Interviewer: The target is a stress responsive protein from Actinomycetota, possibly one domain of it, and the binder is a nanobody. These are the two chains.
Target: MIKHIVAWNFADEAEGADKATNVALAAKALRELPDKVPGILEFEVITPQDGLDTSFDLALYSVFTDADALSGYAVHPAHLPVVALIKARVTGRSVIDYDPAESA
Starting binder: QVQLQESGGGLVQPGGSLRLSCIASGRTSSIKTIGWFRQVPGKERTFVSGILLSDDTTYYVNSVKGRFTISRDRAKNTVYLQMNSLKPEDTAVYYCAAWSGRDNEEYWGQGTQVTVSS

Predicted structure:
């Protein structure tokens, strides 16, 4: 089991749209991936909530069957349009992958 | 370290066909997936199709399913996009792109123009 956590910050404006529109577009595209890519156990797309702290505009909490499933997701052709869409709209990306069985 | 060269674009009438080619050269062993994007002037690039090099898994945007076919020739390091039943809305610059799955390891070609004109 591998957990894959990603967070992004978005440009104030990109691709002819404001930040709020671009975050919503990226979130929608991400939420469609579990129907197209195998090996995903959990896939939670996270936007900031009023009254809660955040340093990021969008985050993903995901869980994959194993390291091979995560690697397959990264290169899956259905993932490519989502990568391209997000990359055109963000100023930064942070990621951490870990095996919860190896965490002490 | 990877270079991509597209060819096969041109002018075609509606209902016609074209076959695009993408030749990869350089340090290609790290490349896991190759795909096609297209761009209309004044708009962002949009996905068309992709192929996973390990097992030939393919994916298409809905507007081209049944009309376009992505394939590859392993011996020639070449990926093809066969475009049939072309429509005026398929008019765009078509880009080949390659991914390793690692951050900042994506490569793009220079593009080839496809024009579908009645």
């Amino acid at each position: 089991m591998i957990k894959h956590i990603v967070a992004w910050n978005f440009a104030d404006e990109a691709e002819g749209a404001d930040k709020a529109t671009n975050v919503a577009l990226a979130a929608k595209a991400l939420r469609e991936l579990p129907d197209k890519v195998p090996g995903i156990l959990e896939f939670e797309v996270i936007t900031p909530q009023d009254g809660l702290d955040t340093s990021f505009d969008l985050a993903l909490y995901s869980v994959f069957t194993d390291a091979d499933a995560l690697s397959g997701y990264a290169v899956h052709p259905a993932h490519l349009p989502v990568v391209a869409l997000i990359k055109a709209r963000v100023t930064g990306r942070s990621v951490i992958d870990y095996d919860p069985a190896e965490s002490a | 370290q990877v270079q991509l060269q597209e060819s096969g674009g041109g002018l075609v009438q509606p209902g016609g066909s074209l076959r695009l080619s993408c030749i990869a050269s350089g340090r290609t062993s790290s490349i896991k997936t190759i795909g096609w994007f297209r761009q209309v002037p004044g708009k962002e690039r949009t996905f068309v199709s992709g192929i996973l090099l390990s097992d030939d898994t393919t994916y298409y945007v809905n507007s081209v399913k049944g009309r376009f076919t992505i394939s590859r020739d392993r011996a020639k390091n070449t990926v093809y996009l066969q475009m049939n039943s072309l429509k005026p809305e398929d008019t765009a610059v078509y880009y080949c792109a390659a991914w390793s799955g690692r951050d900042n390891e994506e490569y793009w070609g220079q593009g080839t123009q496809v024009t579908v004109s009645s």
Residue numbers simply count along each chain. How does the starting design sit?

Designer: It sits mainly on a helical stretch of the target running from Ala74 to Arg89, with Lys36 and Arg93 at the edges. No assay stands behind any of this: a structure prediction model supplies both the structures and the verdicts on binding. In CDR1, the binder's Lys32 lies against the target's Val75, and the side chain of Thr33 hydrogen-bonds to the backbone of Val75 while resting on Pro77 and Leu80. In CDR2, Leu52 covers Val75, and Tyr59 contacts Lys36, Pro77 and Ala78. In CDR3, Trp99 meets Leu80, Asp103 forms a salt bridge with Arg93, and Glu106 forms one with Lys87. The framework joins in: Phe37 touches Ala84, Phe47 touches Leu80 and Pro81, and Glu44 pairs with Arg89, although the target's Glu15 is close by with the same charge.

Interviewer: The first step is T33D/S100A/G101D. Besides Thr33, it changes two CDR3 residues that only graze the target, Ser100 at Val75 and Gly101 at Ala74 and Val75. Is it true, as my colleague thinks, that this variant binds more poorly than the running best?

Designer: Yes, your colleague is right; binding is predicted to be far poorer, and the starting design remains the running best. The model finds no placement it trusts, so there are no new contacts to read. Probably the two added acids sit badly beside nonpolar target residues, but the step doesn't separate the edits.

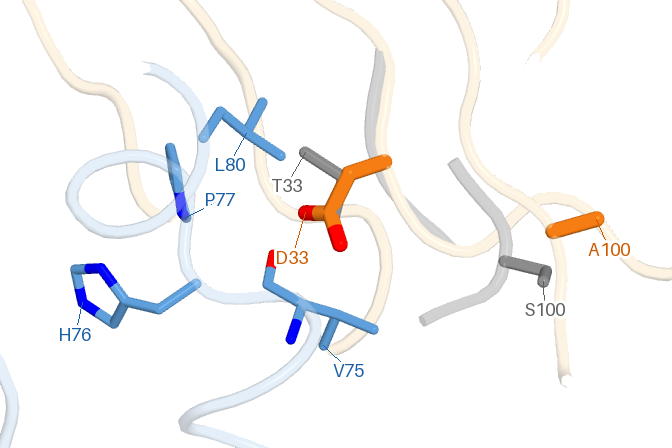
T33D and S100A near the target's Val75, His76, Pro77 and Leu80, laid onto the earlier pose, with the old side chains gray, the new ones orange and the target's residues blue. Dashes in these pictures mark polar contacts in a single prediction; the description keeps to bonds found in a majority of the models.

Interviewer: Next is T58V/D103F. Thr58, in CDR2, just brushes Pro77, and Asp103 holds the salt bridge with Arg93. Can these edits be regarded as beneficial for engagement of the target?

Designer: Yes, the pair is predicted to be beneficial, and both edits carry forward into a new running best. Val58 still only brushes Pro77, while Phe103 now rests against Arg93 without a salt bridge. A large aromatic side chain can cover the long arginine side chain, which may repay the lost charge pairing. Still, the two edits arrive together, so the credit is shared.

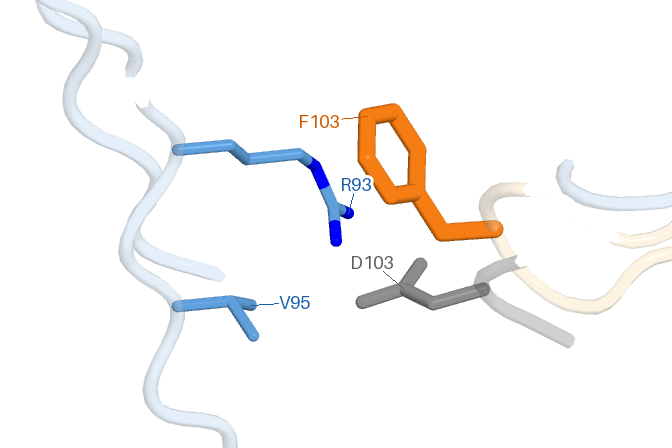
D103F beside the target's Arg93 and Val95.

Interviewer: Now L52W/V58W, both in CDR2. Leu52 lies against Val75 and Pro77, and Val58 skims Pro77. If these edits went in, would the complex be more or less stable?

Designer: Less stable, by a large predicted margin, so the running best stays. The model can't settle on a reliable arrangement. Two bulky tryptophans may simply be too large for the space that leucine and valine occupy.

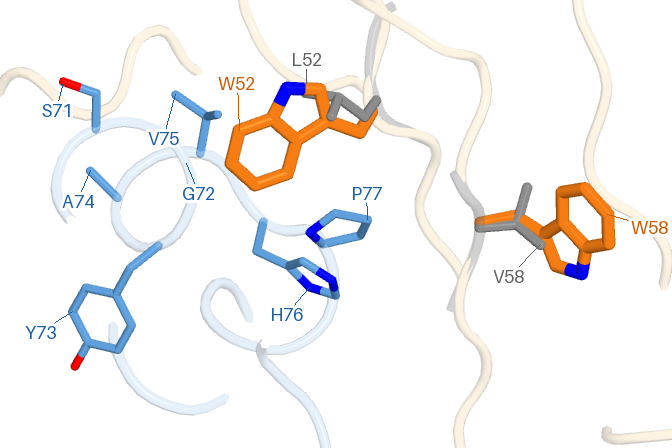
L52W and V58W, laid onto the earlier pose, around the target's Val75, His76 and Pro77.

Interviewer: Then T33D/G50I/I51Y. Thr33 has its hydrogen bond to the Val75 backbone and its contacts with Pro77 and Leu80; Gly50 and Ile51 in CDR2 each touch Pro77 lightly. Does the binder hold onto the target any differently?

Designer: Yes, it is predicted to lose hold badly, and the running best is unchanged. Again there is no trustworthy pose to inspect. Asp33 would bring a charge to a mostly nonpolar spot, which is a plausible cause, but the larger side chains at 50 and 51 could be to blame as well.

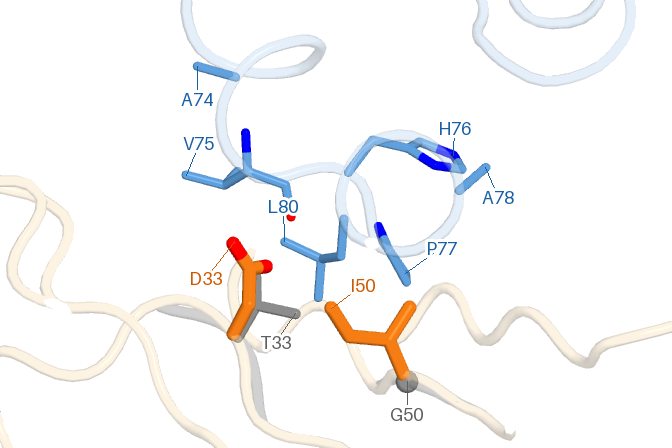
T33D and G50I, laid onto the earlier pose, near the target's Val75, Pro77 and Leu80.

Interviewer: The next step is V58T/E106K. Val58 makes its slight contact with Pro77, and Glu106 lies along Lys87 and forms a salt bridge with it. Suppose both edits were present. Would this become a poorer binder?

Designer: Yes, a far poorer one by prediction, so neither edit is kept. The new contacts can't be read with any confidence. Lys106 would face the target's Lys87 with the same charge, and repulsion there is the likelier trouble, since Thr58 already featured in the starting design. That is an inference, as E106K isn't tried alone.

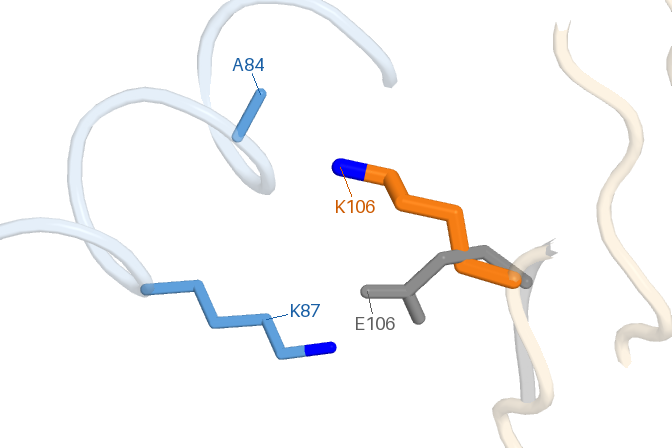
E106K, laid onto the earlier pose, facing the target's Ala84 and Lys87.

Interviewer: T33A/I51D/Y59R comes next. Thr33 and Ile51 have the contacts already described, and Tyr59 hydrogen-bonds to Lys36 while resting on Lys36, Pro77 and Ala78. Could you give me your verdict: a help, a hindrance, or neither?

Designer: A hindrance, and a large one in the prediction; the running best stands. The model offers no dependable interface. Arg59 would place a positive charge near the target's Lys36, which probably hurts, though the other two edits may contribute.

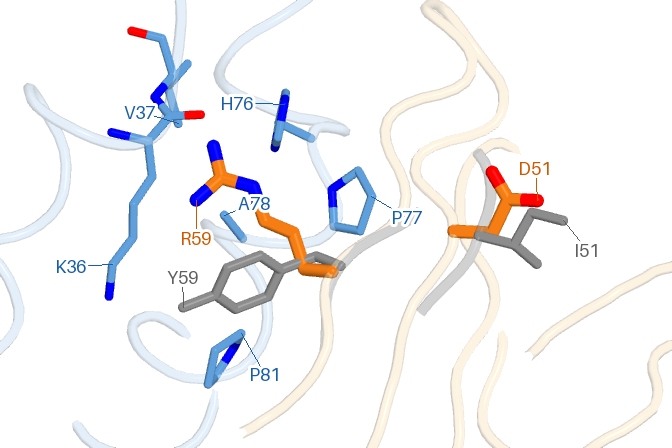
Y59R and I51D, laid onto the earlier pose, near the target's Lys36, Pro77 and Ala78.

Interviewer: On to CDR3 with W99F/F103G. Trp99 covers Leu80, and Phe103 covers Arg93. My colleague thinks this variant binds more poorly than the running best. Is that true?

Designer: Your colleague is right again; the predicted loss is large and nothing carries forward. How the new residues would sit is unclear. Both edits shrink the side chain, and glycine has none with which to cover Arg93, so lost contact surface is a reasonable guess.

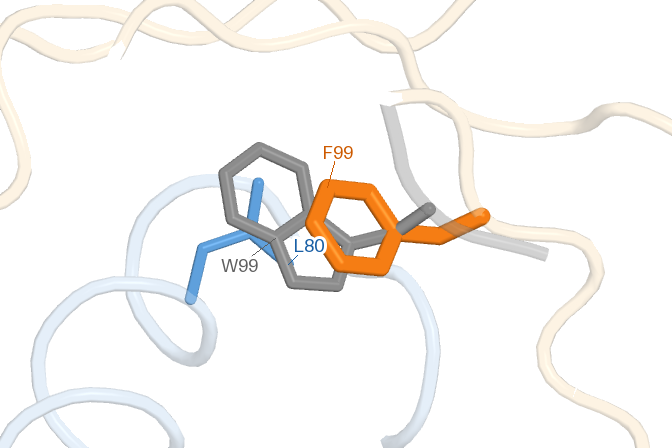
W99F beside the target's Leu80.

Interviewer: What about I51L/Y59S? Ile51 grazes Pro77, and Tyr59 holds Lys36, Pro77 and Ala78. Can the pair be regarded as beneficial?

Designer: No, it is predicted to be strongly detrimental, and the running best remains. No new contact can be named with confidence. Serine is much smaller than tyrosine and likely can't cover the same three target residues; I51L is a milder change, but its share is unknown.

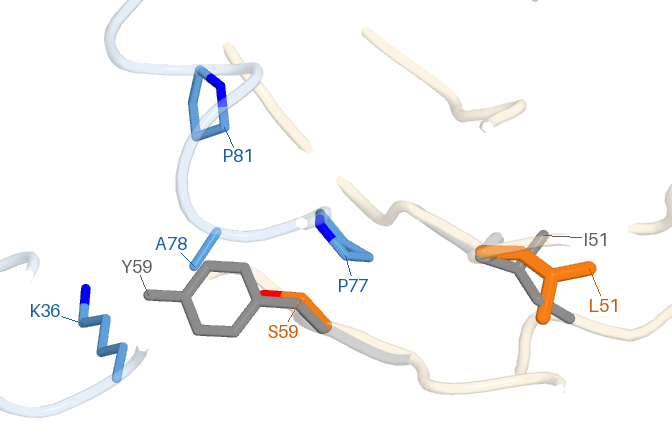
Y59S and I51L near the target's Lys36, Pro77 and Ala78.

Interviewer: Now Y59E/W99Y/N104D. Tyr59 and Trp99 are as before, and Asn104 in CDR3 hydrogen-bonds to Lys87. Would the complex be more or less stable with these edits?

Designer: More stable, according to the prediction, and all three edits join the running best. Glu59 forms a salt bridge with Lys36 and still rests on Pro77 and Ala78. Tyr99 keeps the contact with Leu80, while Asp104 only skims Lys87, so that hydrogen bond is gone. The opposite charge offered to Lys36 is the most visible gain, but the step can't prove it is the cause.

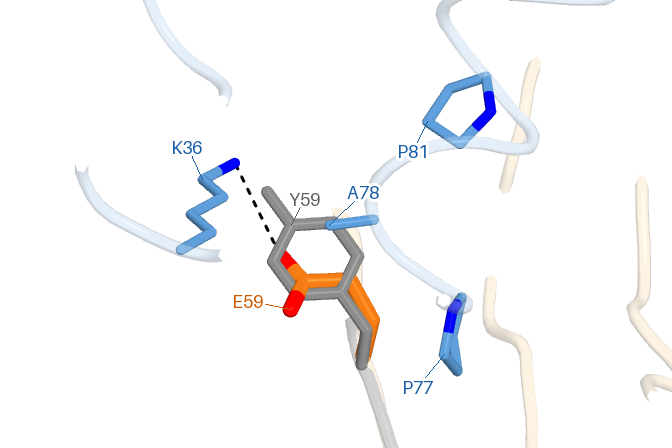
Y59E near the target's Lys36, Pro77, Ala78 and Pro81.

Interviewer: From that design, the next step is E59D/G101L/E106Q. Glu59 pairs with Lys36, Gly101 grazes Ala74 and Val75, and Glu106 pairs with Lys87. Does swapping these in change the hold on the target?

Designer: Yes, the binder is predicted to lose hold by a wide margin, so the running best stays. Asp59 keeps the salt bridge with Lys36, and Leu101 gains fuller contact with Ala74 and Val75. Gln106, however, trades its salt bridge for a hydrogen bond to the Leu80 backbone and contact with Ala84. Elsewhere, Thr33 and Phe47 let go of Leu80, and Phe103 lets go of Arg93. The uncharged glutamine, unable to pair with Lys87, may be part of the reason.

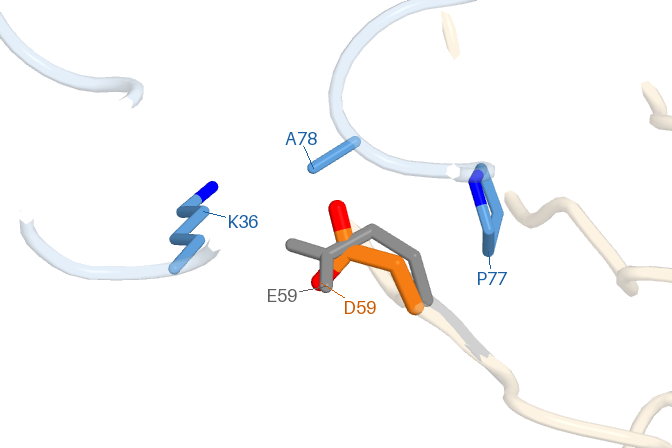
E59D near the target's Lys36, Pro77 and Ala78.

Interviewer: Consider G50T/L52D/E106N. Gly50 brushes Pro77, Leu52 rests on Val75 and Pro77, and Glu106 has its salt bridge with Lys87. Would these edits make a poorer binder?

Designer: Yes, a much poorer one in the prediction, and none is adopted. The interface can't be modelled with confidence. Asp52 would set a charge against nonpolar Val75 and Pro77, a likely source of trouble, though the other edits can't be cleared.

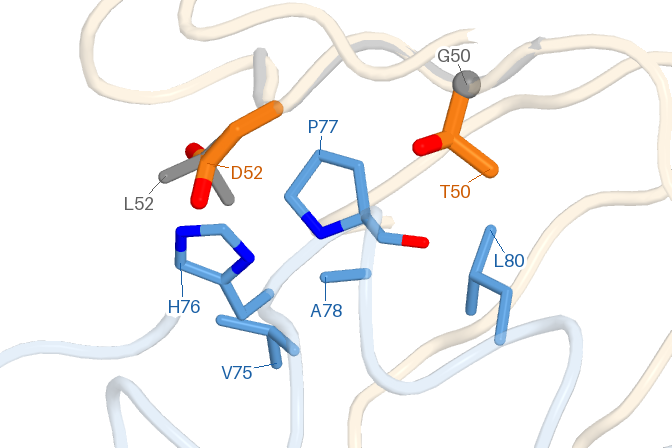
L52D and G50T, laid onto the earlier pose, near the target's Val75, Pro77 and Leu80.

Interviewer: Next, E59Q/F103E. Glu59 has the salt bridge with Lys36, and Phe103 now spans Lys87 and Arg93. A help, a hindrance, or neither?

Designer: A hindrance, with a plain predicted loss; the running best holds. Gln59 keeps Pro77 and Ala78 but not the salt bridge. Glu103 gains one with Arg93, and its backbone hydrogen-bonds to Lys87. One salt bridge replaces another while the aromatic ring disappears, which would fit a net loss.

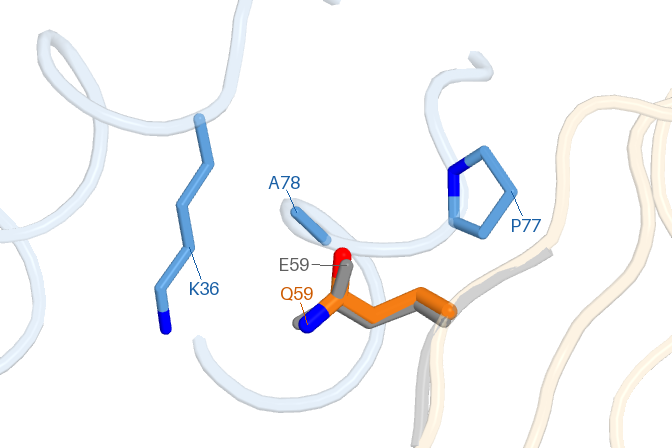
E59Q near the target's Lys36, Pro77 and Ala78.

Interviewer: Then S54G/E59Y/D104N. Ser54 in CDR2 has no lasting contact with the target, Glu59 pairs with Lys36, and Asp104 skims Lys87. My colleague expects poorer binding than the running best. Do you agree?

Designer: I do; the prediction is far poorer binding, and the running best stays. Tyr59 and Asn104 were both in the starting design, but there they accompanied Trp99 rather than Tyr99. The model gives no reliable pose this time, and the contacts don't explain the size of the drop.

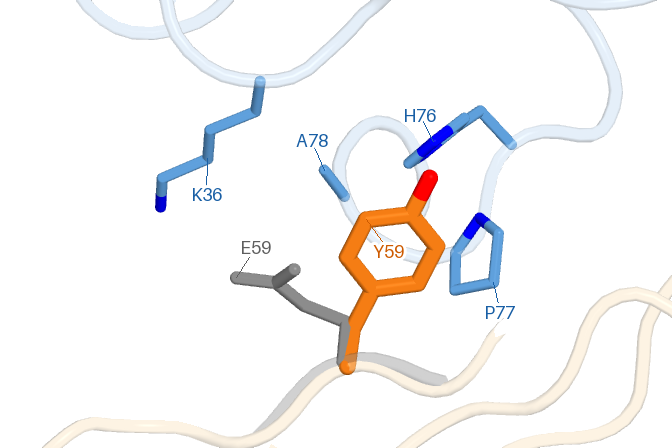
E59Y, laid onto the earlier pose, near the target's Lys36, Pro77 and Ala78.

Interviewer: T57A/F103R is next. Thr57 in CDR2 lightly touches His76 and Pro77, and Phe103 rests on Lys87 and Arg93. Are these edits beneficial for engagement?

Designer: No, they are predicted to be severely detrimental, so the running best is untouched. Ala57 still brushes Pro77 but not His76. Arg103 lies against the target's Arg93, where two positive charges come close, and their repulsion is the likely problem.

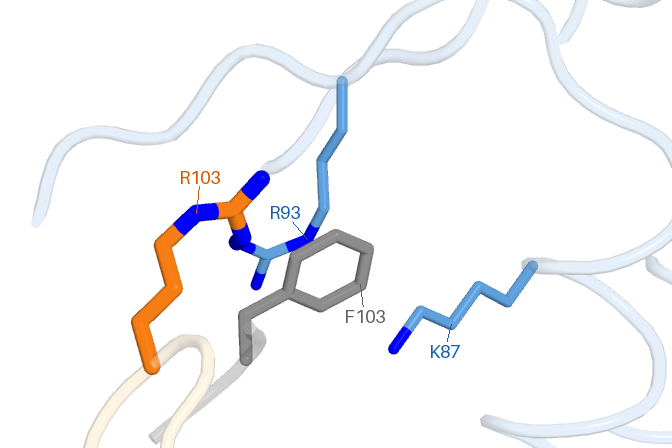
F103R beside the target's Lys87 and Arg93.

Interviewer: What of I51W/F103Q/D104Y? Ile51 and Asp104 make only slight contacts, with Pro77 and Lys87, while Phe103 covers Lys87 and Arg93. More stable or less?

Designer: Far less stable, by prediction, and the running best remains. Nothing firm can be said about where the new side chains go. Gln103 lacks the aromatic ring that covered the two basic residues, which may matter, but three edits at once leave the cause open.

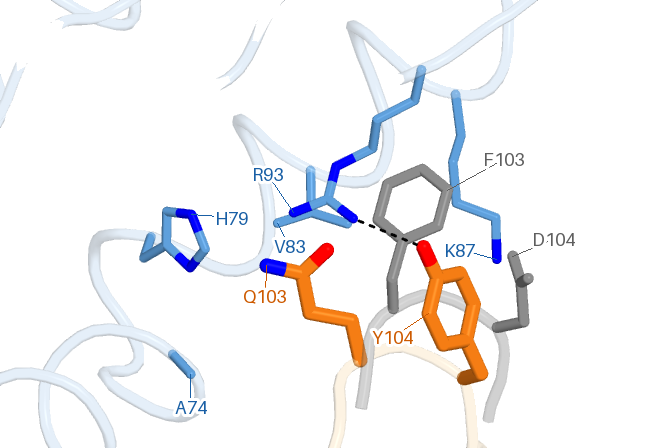
D104Y and F103Q near the target's Lys87 and Arg93.

Interviewer: Now L52D/Y99S. Leu52 rests on Val75 and Pro77, and Tyr99 on Leu80. Does the binder hold on any differently?

Designer: Yes, it is predicted to hold on less well, a plain loss, and the running best stays. Asp52 and Ser99 only graze the residues their predecessors covered, and the salt bridge between Glu106 and Lys87 also disappears. A charged and a small polar side chain probably suit this nonpolar surface poorly.

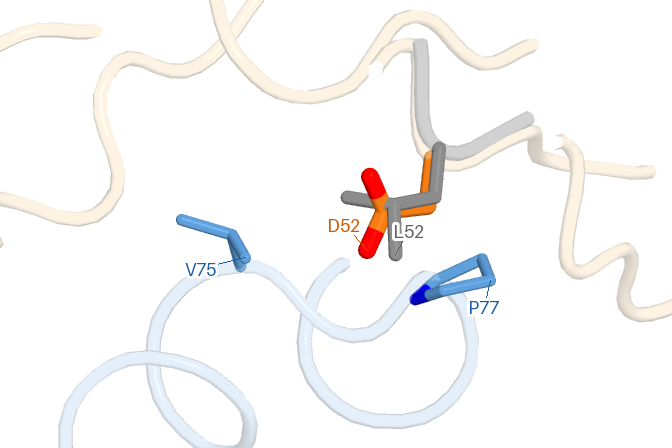
L52D near the target's Val75 and Pro77.

Interviewer: The next step is L52V/F103E, with Leu52 on Val75 and Pro77 and Phe103 on Lys87 and Arg93. Would this be a poorer binder?

Designer: Yes, a far poorer one in the prediction; neither edit is kept. Val52 reaches Pro77 but no longer Val75. Glu103 forms a salt bridge with Arg93 yet loses Lys87. Valine's smaller side chain and the missing aromatic ring both cut coverage, a likely reason for the drop.

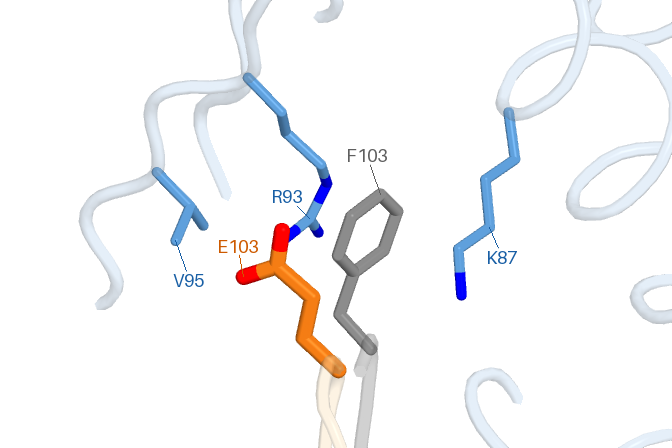
F103E near the target's Lys87, Arg93 and Val95.

Interviewer: G50Y/L52F/F103E follows. Gly50 grazes Pro77, and Leu52 and Phe103 have the contacts you've just described. Your verdict: help, hindrance, or neither?

Designer: A hindrance, and a severe one as predicted, so the running best stands. No believable pose emerges. Tyr50 and Phe52 add a lot of bulk close to Pro77, and crowding is a fair guess, with F103E as a further suspect.

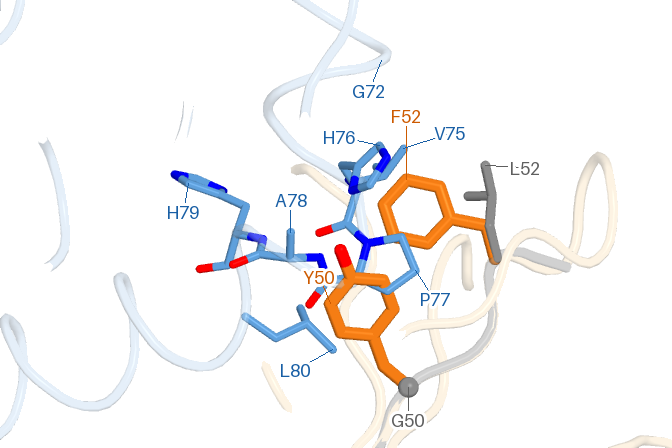
L52F and G50Y, laid onto the earlier pose, near the target's Val75, Pro77 and Leu80.

Interviewer: Then K32V/G35S/E106L. Lys32 lies on Val75, Gly35 in CDR1 grazes Leu80, and Glu106 pairs with Lys87. Is my colleague right to expect weaker binding than the running best?

Designer: Yes, far weaker in the prediction, and the running best is unchanged. Val32 and Ser35 keep their predecessors' contacts. Leu106 rests on Ala84 and Lys87 but can't form a salt bridge, the likeliest local loss. Glu59 also loses its salt bridge with Lys36, and Phe47 its contact with Leu80.

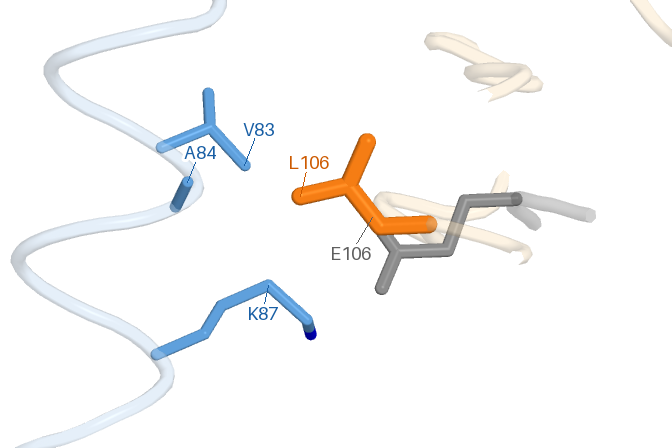
E106L near the target's Val83, Ala84 and Lys87.

Interviewer: That is the last step. Which design stands at the end?

Designer: The one carrying T58V/D103F and then Y59E/W99Y/N104D. It is predicted to bind far better than the starting design, with a confidently modelled interface.
Final binder: QVQLQESGGGLVQPGGSLRLSCIASGRTSSIKTIGWFRQVPGKERTFVSGILLSDDTVEYVNSVKGRFTISRDRAKNTVYLQMNSLKPEDTAVYYCAAYSGRFDEEYWGQGTQVTVSS

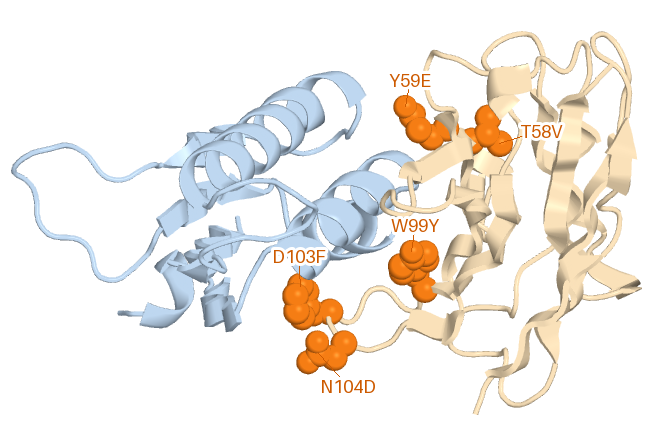
The whole final complex, with the target pale blue, the binder pale orange, and the side chains that differ from the start as orange spheres.

Interviewer: So what does this target want from a binder?

Designer: The predictions favor nonpolar cover over the middle of the site and negative charge toward its lysines. Leu52 serves Val75 and Pro77, and every replacement tried, whether larger, smaller or acidic, comes in a losing combination. Thr33 is similar: its small side chain both hydrogen-bonds and makes contact, and neither aspartate nor alanine appears in a winning step. At 99, a large aromatic such as tryptophan or tyrosine suits Leu80; phenylalanine and serine occur only in losing steps.

At the charged edge, Glu106 facing Lys87 looks worth keeping, as lysine, glutamine, asparagine and leucine all feature in large losses. Glutamate at 59 suits Lys36 while still touching Pro77 and Ala78. Aspartate keeps those contacts in a step that fails anyway, so a salt bridge alone doesn't secure a good prediction. Position 103 teaches the same: phenylalanine over Lys87 and Arg93 is favored, while glutamate loses in each combination despite pairing with Arg93.

What to avoid is positive charge near Lys36, Lys87 or Arg93, acids against Val75 and Pro77, and added bulk at 50 and 51, where the binder already sits close to Pro77. Most of these edits were tried in groups, so these are leanings rather than isolated effects, and whether the final design really binds is unknown.